The target was a GFA family protein from Sphingomonas.

Target sequence: MSIDGRCHCGACTVRLPRLPDSVTECNCSLCRATGFRGVYFRSDEIEIAGDFDSYVRSDIGEAFLRNFRCSNCGMATHWEPLTAPPHERMGVNANMLDPTAIAGLPVRHVDGASW

Starting nanobody sequence, numbered sequentially: QVQLVESGGGLVQAGGSLRLSCAASGFTVSTSYMRWYRQAPGKEREWVAAIYGDEGSTYYADSVKGRFTISRDNAKNTVYLQMNSLKPEDTAVYYCNVKAPLSSNRYRFYWGQGTQVTVSA

Backbone model:
């Protein structure tokens, strides 16, 4: 059963193929600053639409992700590896999803700040 | 003003061929990641093929390798999916999809409206 999500203004949308198993909360400086909470899927199973601005972390030596946000409302939406798709793993901001749909999911805590 | 218009779908007998077209406007196909997906009734959408980069590297799902070919015509700003040896299981709505870099930090992810392909036994 697919799950739909959208940014705050609705201009950017995602569709996930199924309910994620968990929500990941990372304490790294970017996730803390943006409020991003991760759910993970392959890029070829995710439907994404909209106009996005992007950011590749400039504060680390070997950035490997491109981070996206809605170009209208600024909400952090997803990230992809810098390599060409299809990606084995990409992240979607769980906050794009209906909070009642994800309220019962376990929360995983990851120490990204140590990396 | 971004548009993706799929065409070329239709009814075809098993073993036959069709060529789908995805005409793009509002961005440049040659610098974008262009993909084909399909969705059969009652099933989840699945990726079919992709064409990337200046070199035009191509990628295929295992279910279509050897039968389908993705290509592009940069002068017409159009992507094609040549579908040969069609099987009833290839019956689906086929969608064109783009990840288009619009500037150094701006991207558009966009889906076409789809074109129906029906393969009869």
């Amino acid at each position: 059963m697919s799950i739909d999500g959208r940014c705050h203004c609705g201009a950017c949308t995602v569709r996930l193929p199924r309910l994620p198993d968990s929500v990941t909360e990372c304490n790294c400086s970017l996730c803390r600053a943006t409020g991003f909470r991760g759910v993970y899927f392959r890029s070829d199973e995710i439907e994404i639409a909209g106009d996005f601005d992007s950011y590749v972390r400039s504060d680390i030596g070997e950035a490997f992700l491109r981070n996206f946000r809605c170009s209208n409302c600024g909400m952090a939406t997803h990230w992809e590896p810098l390599t060409a798709p299809p990606h084995e793993r990409m992240g979607v901001n769980a906050n794009m999803l209906d909070p009642t749909a994800i309220a019962g999911l376990p929360v995983r805590h990851v120490d990204g700040a140590s990396w | 003003q971004v548009q993706l218009v799929e065409s070329g779908g239709g009814l075809v007998q098993a073993g036959g061929s069709l060529r789908l077209s995805c005409a793009a406007s509002g961005f440049t196909v040659s610098t974008s990641y262009m993909r084909w997906y399909r969705q059969a009734p009652g099933k989840e959408r699945e990726w079919v093929a992709a064409i990337y980069g200046d070199e035009g590297s191509t990628y295929y799902a295992d279910s279509v390798k050897g039968r389908f070919t993705i290509s592009r015509d940069n002068a017409k700003n159009t992507v094609y999916l040549q579908m040969n040896s069609l099987k009833p299981e290839d019956t689906a709505v086929y969608y064109c999809n783009v990840k288009a870099p619009l500037s150094s930090n701006r991207y558009r992810f966009y889906w076409g409206q789809g074109t129906q392909v029906t393969v009869s036994a």

All structures and binding outcomes described here were estimated by computation, and none was measured.

The first design carried S104P in the binder's CDR3, where Ser104 only grazed target Arg66. The substitution was predicted to be tolerated, and the starting nanobody remained the incumbent, the best design so far. Proline brushed target Ser54 and Arg66, while binder Asn105 lost one hydrogen bond to Ser54. This position probably contributed little direct contact.

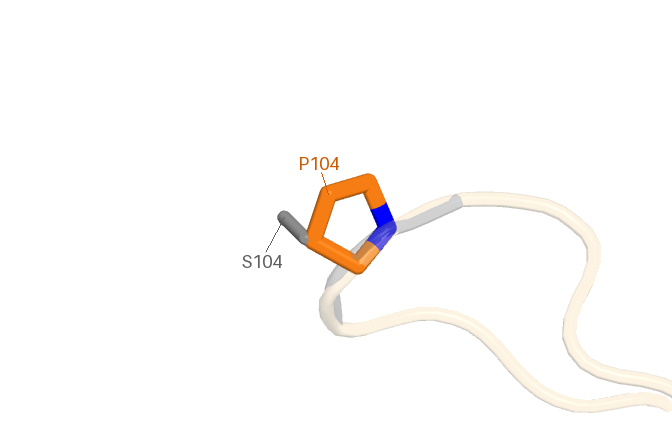
S104P, with no target residue near enough to draw; close-ups show old side chains in gray, new ones in orange and target residues in blue. Each close-up shows one of several predicted models, with close polar atoms joined by dashes; the text follows the consensus of the predictions, so the two can differ.

In CDR1, Y33R replaced a tyrosine that rested on target Pro85. The design was predicted to bind worse, and no reliable binding mode emerged. A flexible, charged side chain may have been a poor partner for the nonpolar proline ring.

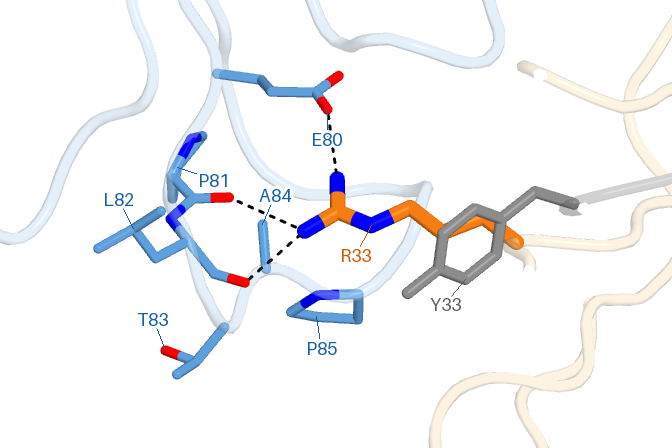
Y33R beside target Glu80 and residues Pro81 to Pro85.

Y107K altered a CDR3 tyrosine that paired its backbone with target Phe52, lay against Ser54, Arg66 and Phe68, and hydrogen-bonded to Arg66. This substitution was predicted to be damaging, and the complex could not be modelled with confidence. Lysine presumably gave up the aromatic packing while bringing a positive charge near Arg66.

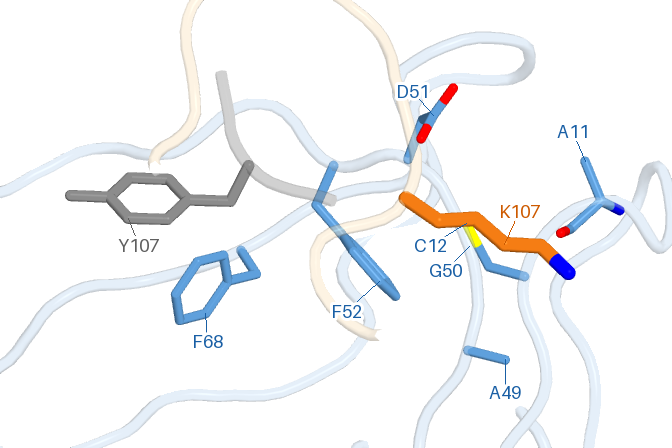
Y107K, laid onto the earlier pose, near target Asp51, Phe52 and Phe68.

D54S changed a CDR2 aspartate with no persistent target contact. Predicted binding was essentially unchanged, and the incumbent stayed. Serine made no lasting contact either, which probably explained the indifference.

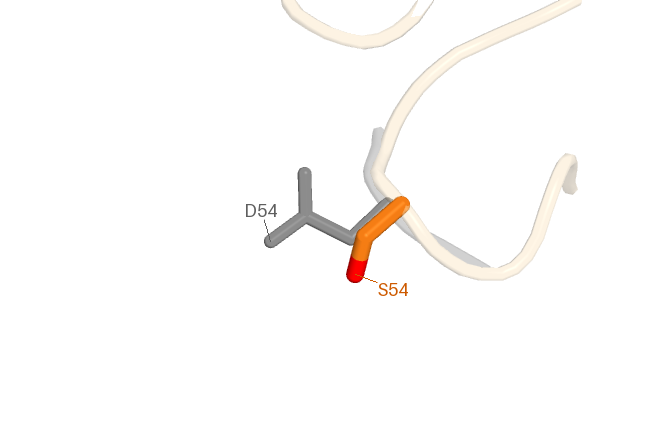
D54S, with the old binder laid onto the new pose and no target residue within drawing range.

The next design combined R108F and F109L in CDR3. Arg108 had lain against target Asp51 and formed a salt bridge with it. Phe109 had nestled among target Ile48, Ala49, Phe52, Phe68 and His78, its backbone bonded to Gly50. The pair was predicted to bind worse and gave no dependable pose. Leucine may have filled the pocket poorly, or phenylalanine may have been ill-suited to the neighbouring aspartate.

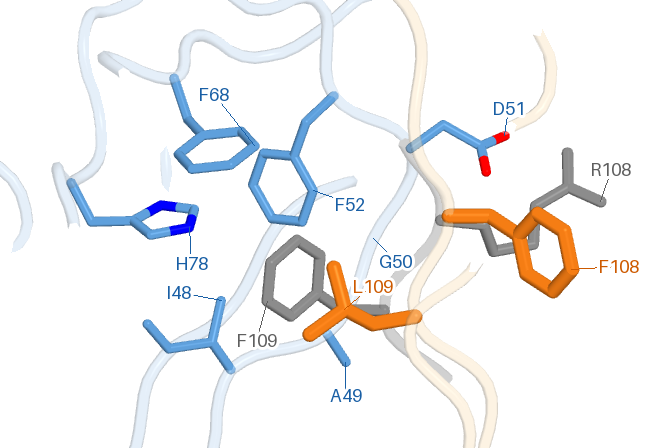
R108F and F109L among target Ile48, Asp51, Phe52, Phe68 and His78.

S104P, at the position skimming target Arg66, was then paired with F109Y, at the ring occupying that pocket. This design was predicted to bind far better and became the incumbent. Pro104 still only skimmed Arg66. Tyr109 kept the backbone bond and most of the packing, though not with Phe68, and added hydrogen bonds to target His78 and Glu80. Because S104P alone had been neutral, the gain probably came from the hydroxyl reaching polar partners in an otherwise largely hydrophobic pocket.

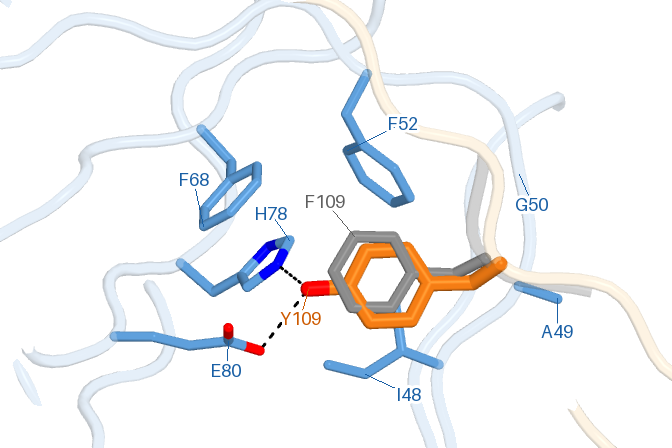
F109Y with target Ile48, Phe52, Phe68, His78 and Glu80.

Y107E and Y109P replaced both CDR3 tyrosines, one lying against target Arg66 and Phe68, the other bonded to His78 and Glu80. Together they were predicted to be severely damaging, and no trustworthy complex was obtained. Both rings were gone, and proline, lacking an amide hydrogen, may also have disrupted backbone pairing with the target.

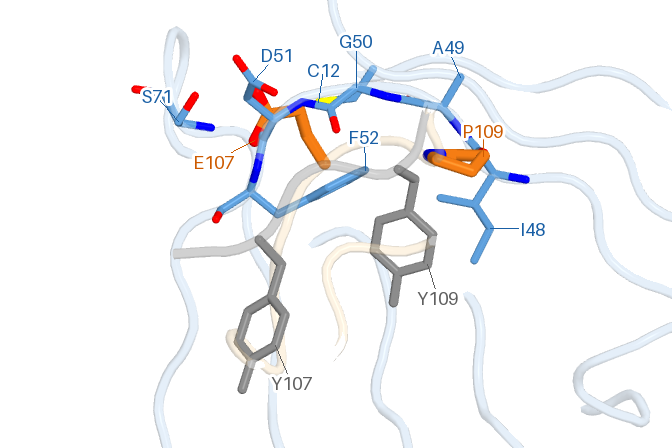
Y107E and Y109P, laid onto the earlier pose, near target Ile48, Gly50 and Phe52.

R108S shortened the binder side chain that formed the salt bridge with target Asp51. It was predicted to be advantageous and was carried forward. Serine hydrogen-bonded to Asp51, and binder Lys99 gained packing against target Glu80. A short polar group may have satisfied the aspartate without the cost of immobilising a long arginine.

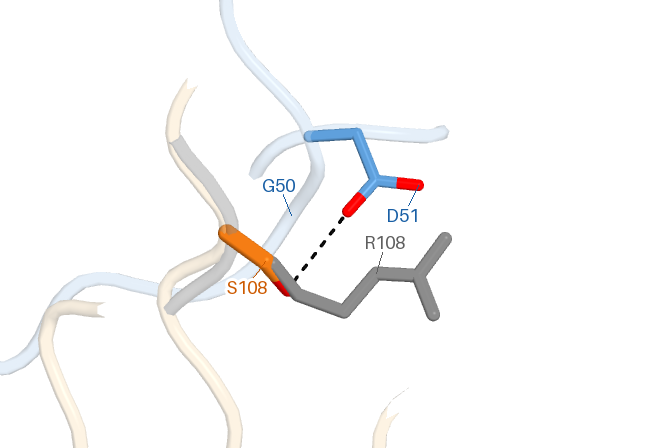
R108S beside target Gly50 and Asp51.

Y33F and K99G followed. Binder Tyr33 by then rested on target Pro86, while Lys99 in CDR3 leaned on target Glu80 and formed a salt bridge with it. The design was predicted to bind much worse, with no convincing pose. Losing the charge pair seemed a likelier cause than losing a hydroxyl, although neither substitution was tested alone.

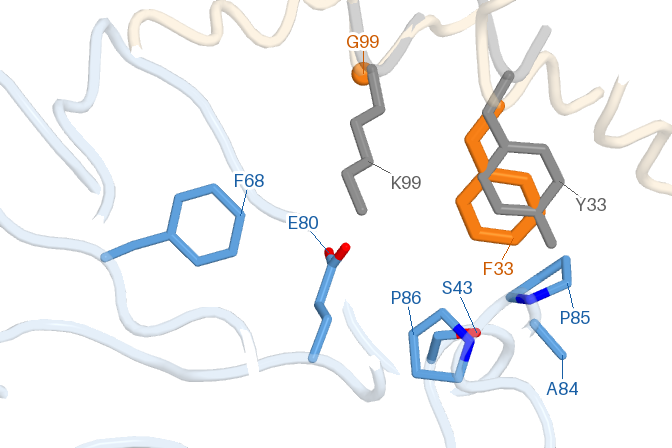
Y33F and K99G near target Glu80, Pro85 and Pro86.

E55D and T58I changed two CDR2 residues, neither in sustained contact with the target. The combination was predicted to bind better and became the incumbent. The new side chains also made no stable contact, but binder Tyr52 settled against target Pro86, and binder Glu44 lost a hydrogen bond to target Ser2. A shift of the loop was possible, though the contacts did not clearly explain the gain or assign it to either substitution.

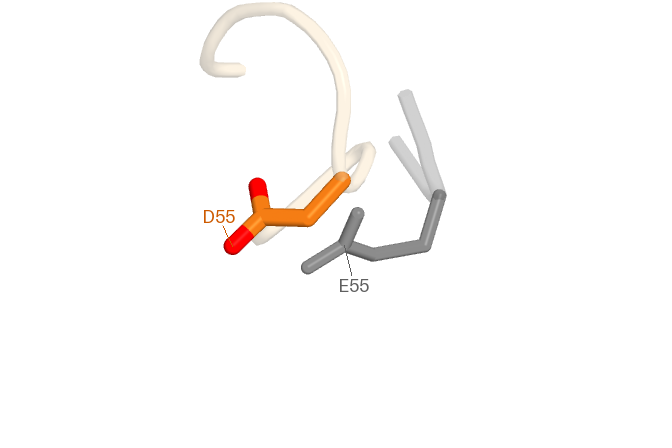
E55D, with the old binder laid onto the new pose and no target residue close enough to show.

Y52R replaced the CDR2 tyrosine now lying on target Pro86. The model predicted it to be damaging. Arginine made only glancing contact with target Thr83 and Ala84, suggesting that a charged chain could not reproduce the ring's fit against proline.

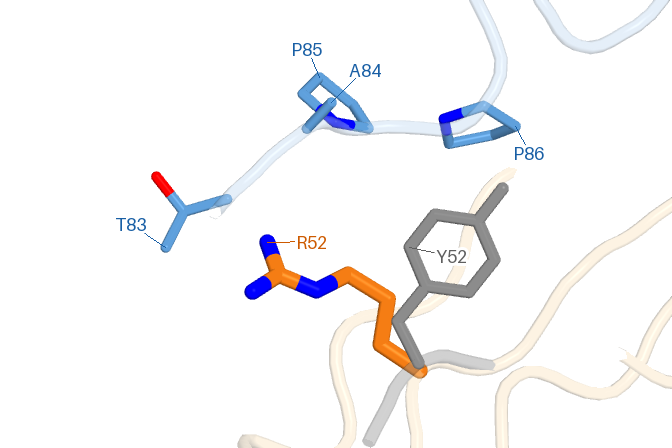
Y52R alongside target Thr83, Ala84, Pro85 and Pro86.

P104S and Y109F restored two starting residues. Pro104 had lightly touched target Ser54 and Arg66, and Tyr109 had filled the pocket while bonding to His78 and Glu80. Much worse binding was predicted. Ser104 made the same faint contacts, and binder Asn105 regained its bond to Ser54. Phe109 packed in the pocket but lacked both side-chain hydrogen bonds, again pointing to the hydroxyl as the probable difference.

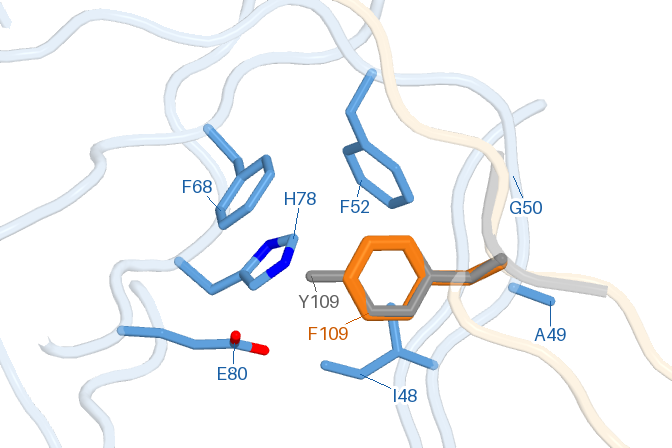
Y109F with target Phe52, Phe68, His78 and Glu80.

Another design joined N97K and R106G in CDR3. Asn97 had just reached target Ile48, and Arg106 had formed a salt bridge with target Asp53. The pair was predicted to be highly damaging and left the binding mode uncertain. The missing salt bridge, a more flexible backbone or a charge beside Ile48 could each have contributed.

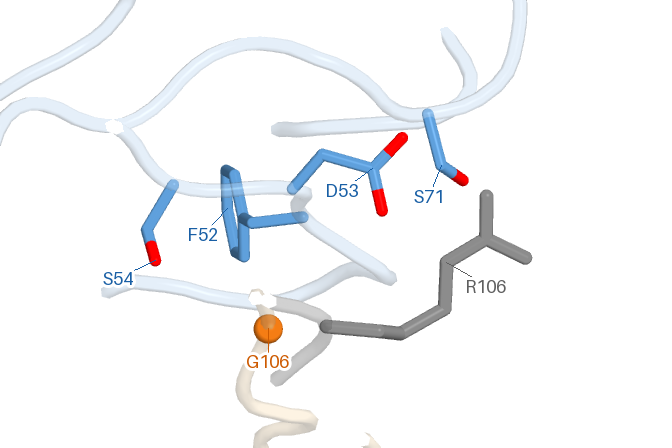
R106G near target Phe52, Asp53, Ser54 and Ser71.

S108G and Y109L altered the serine bonded to target Asp51 and the tyrosine in the Phe52 and His78 pocket. This design was predicted to bind far worse, and it could not be placed reliably on the target. Neither new side chain could form hydrogen bonds. As in the earlier design containing Leu109, the pocket may have needed an aromatic ring, but a second substitution again clouded the attribution.

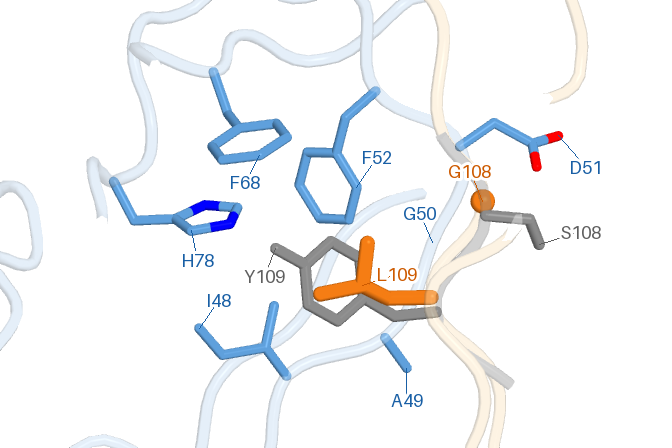
S108G and Y109L among target Ile48, Asp51, Phe52 and His78.

Y33L was tested with Y107H. Binder Tyr33 no longer had a consistent target contact, whereas Tyr107 still engaged target Phe52, Ser54, Arg66 and Phe68. The substitutions were predicted to be strongly damaging. Leu33 made no regular contact, and the backbone of binder Pro104 gained a bond to Arg66. His107 kept the backbone pairing and lay against Arg66 and Phe68, but lost the Ser54 packing and the hydrogen bond to Arg66. Its smaller ring probably lacked the necessary reach, although Leu33 may have acted indirectly.

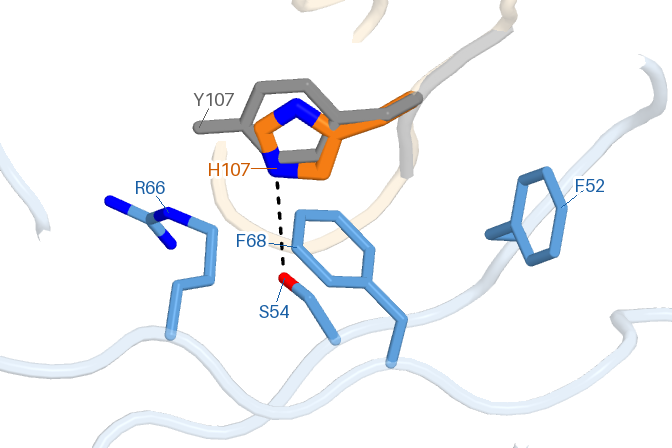
Y107H with target Phe52, Ser54, Arg66 and Phe68.

Y52I and Y107N exchanged the binder tyrosine on target Pro86 and the one spanning Ser54, Arg66 and Phe68. Binding was predicted to be far worse. Ile52 still rested on Pro86, and binder Tyr37 gained a bond to the backbone of target Asp44. Asn107, however, retained only the Phe52 backbone pairing and the Phe68 packing. Its lost contacts were the likelier cause, consistent with the other replacements of Tyr107.

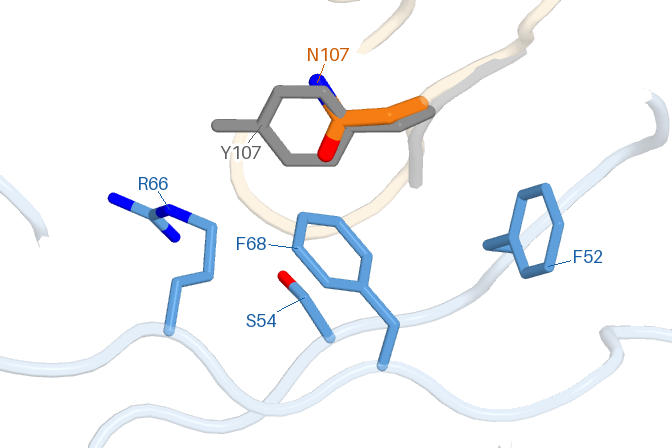
Y107N beside target Phe52, Ser54, Arg66 and Phe68.

Y52E and S108R changed the tyrosine against target Pro86 and the serine bonded to target Asp51. The design was predicted to bind much worse. Glu52 scarcely reached Pro86, while Arg108 restored the salt bridge and packing with Asp51. Binder Ala50 also gained contact with Pro86, and Asn105 a bond to target Ser54. Both substitutions plausibly contributed, since a charge at position 52 and arginine at 108 had each been disfavoured separately.

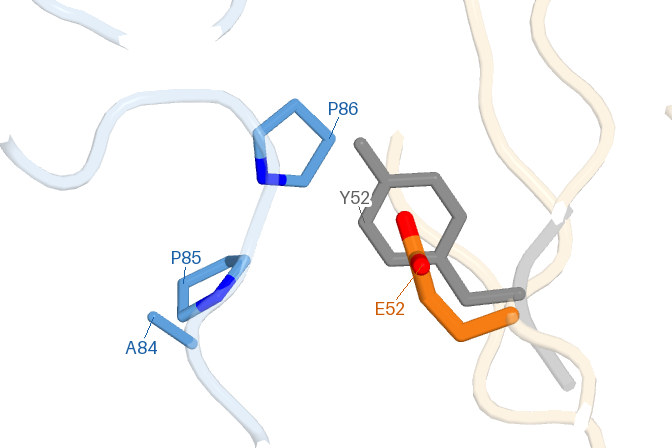
Y52E near target Ala84, Pro85 and Pro86.

The best design overall carried E55D, T58I, S104P, R108S and F109Y. It was predicted to bind far better than the starting nanobody, and its interface was modelled with confidence.

Final sequence: QVQLVESGGGLVQAGGSLRLSCAASGFTVSTSYMRWYRQAPGKEREWVAAIYGDDGSIYYADSVKGRFTISRDNAKNTVYLQMNSLKPEDTAVYYCNVKAPLSPNRYSYYWGQGTQVTVSA

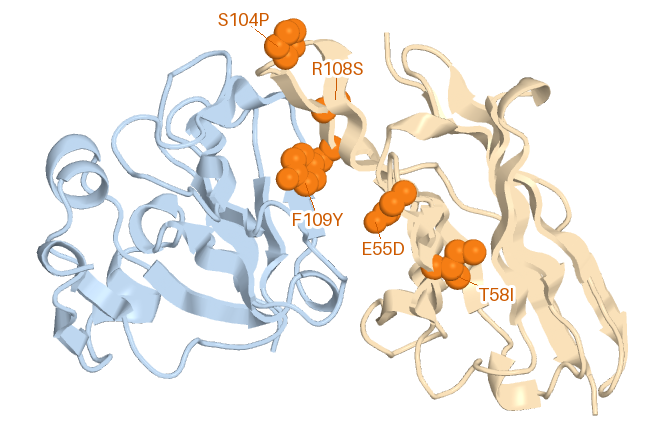
The whole final complex, with the target pale blue, the binder pale orange and side chains differing from the start as orange spheres.

The predictions favoured a CDR3 running along the target's strand, with the backbones of binder residues 105, 107 and 109 bonded to target Ser54, Phe52 and Gly50. Two binder tyrosines appeared central: Tyr109, filling the hydrophobic pocket and bonding to target His78 and Glu80, and Tyr107, covering Phe68 and bonding to Arg66. Between them, a small polar serine was preferred to arginine opposite target Asp51. Binder Lys99 and Arg106 supplied positive charges for target Glu80 and Asp53, though they were changed only in paired substitutions.

Around this core, binder Trp47, Tyr52 and Tyr59 offered aromatic surfaces to the target's Pro85 and Pro86 loop, while framework Arg45 and Trp111 engaged target Glu47. Of these, only Tyr52 was varied. Binder positions 54 and 104 accepted the substitutions tried, and Asp55 with Ile58 was favoured without direct contact. The predictions argued against charged residues at binder positions 33 and 52, against removing the salt bridges at 99 and 106, and above all against giving up the tyrosines at 107 and 109.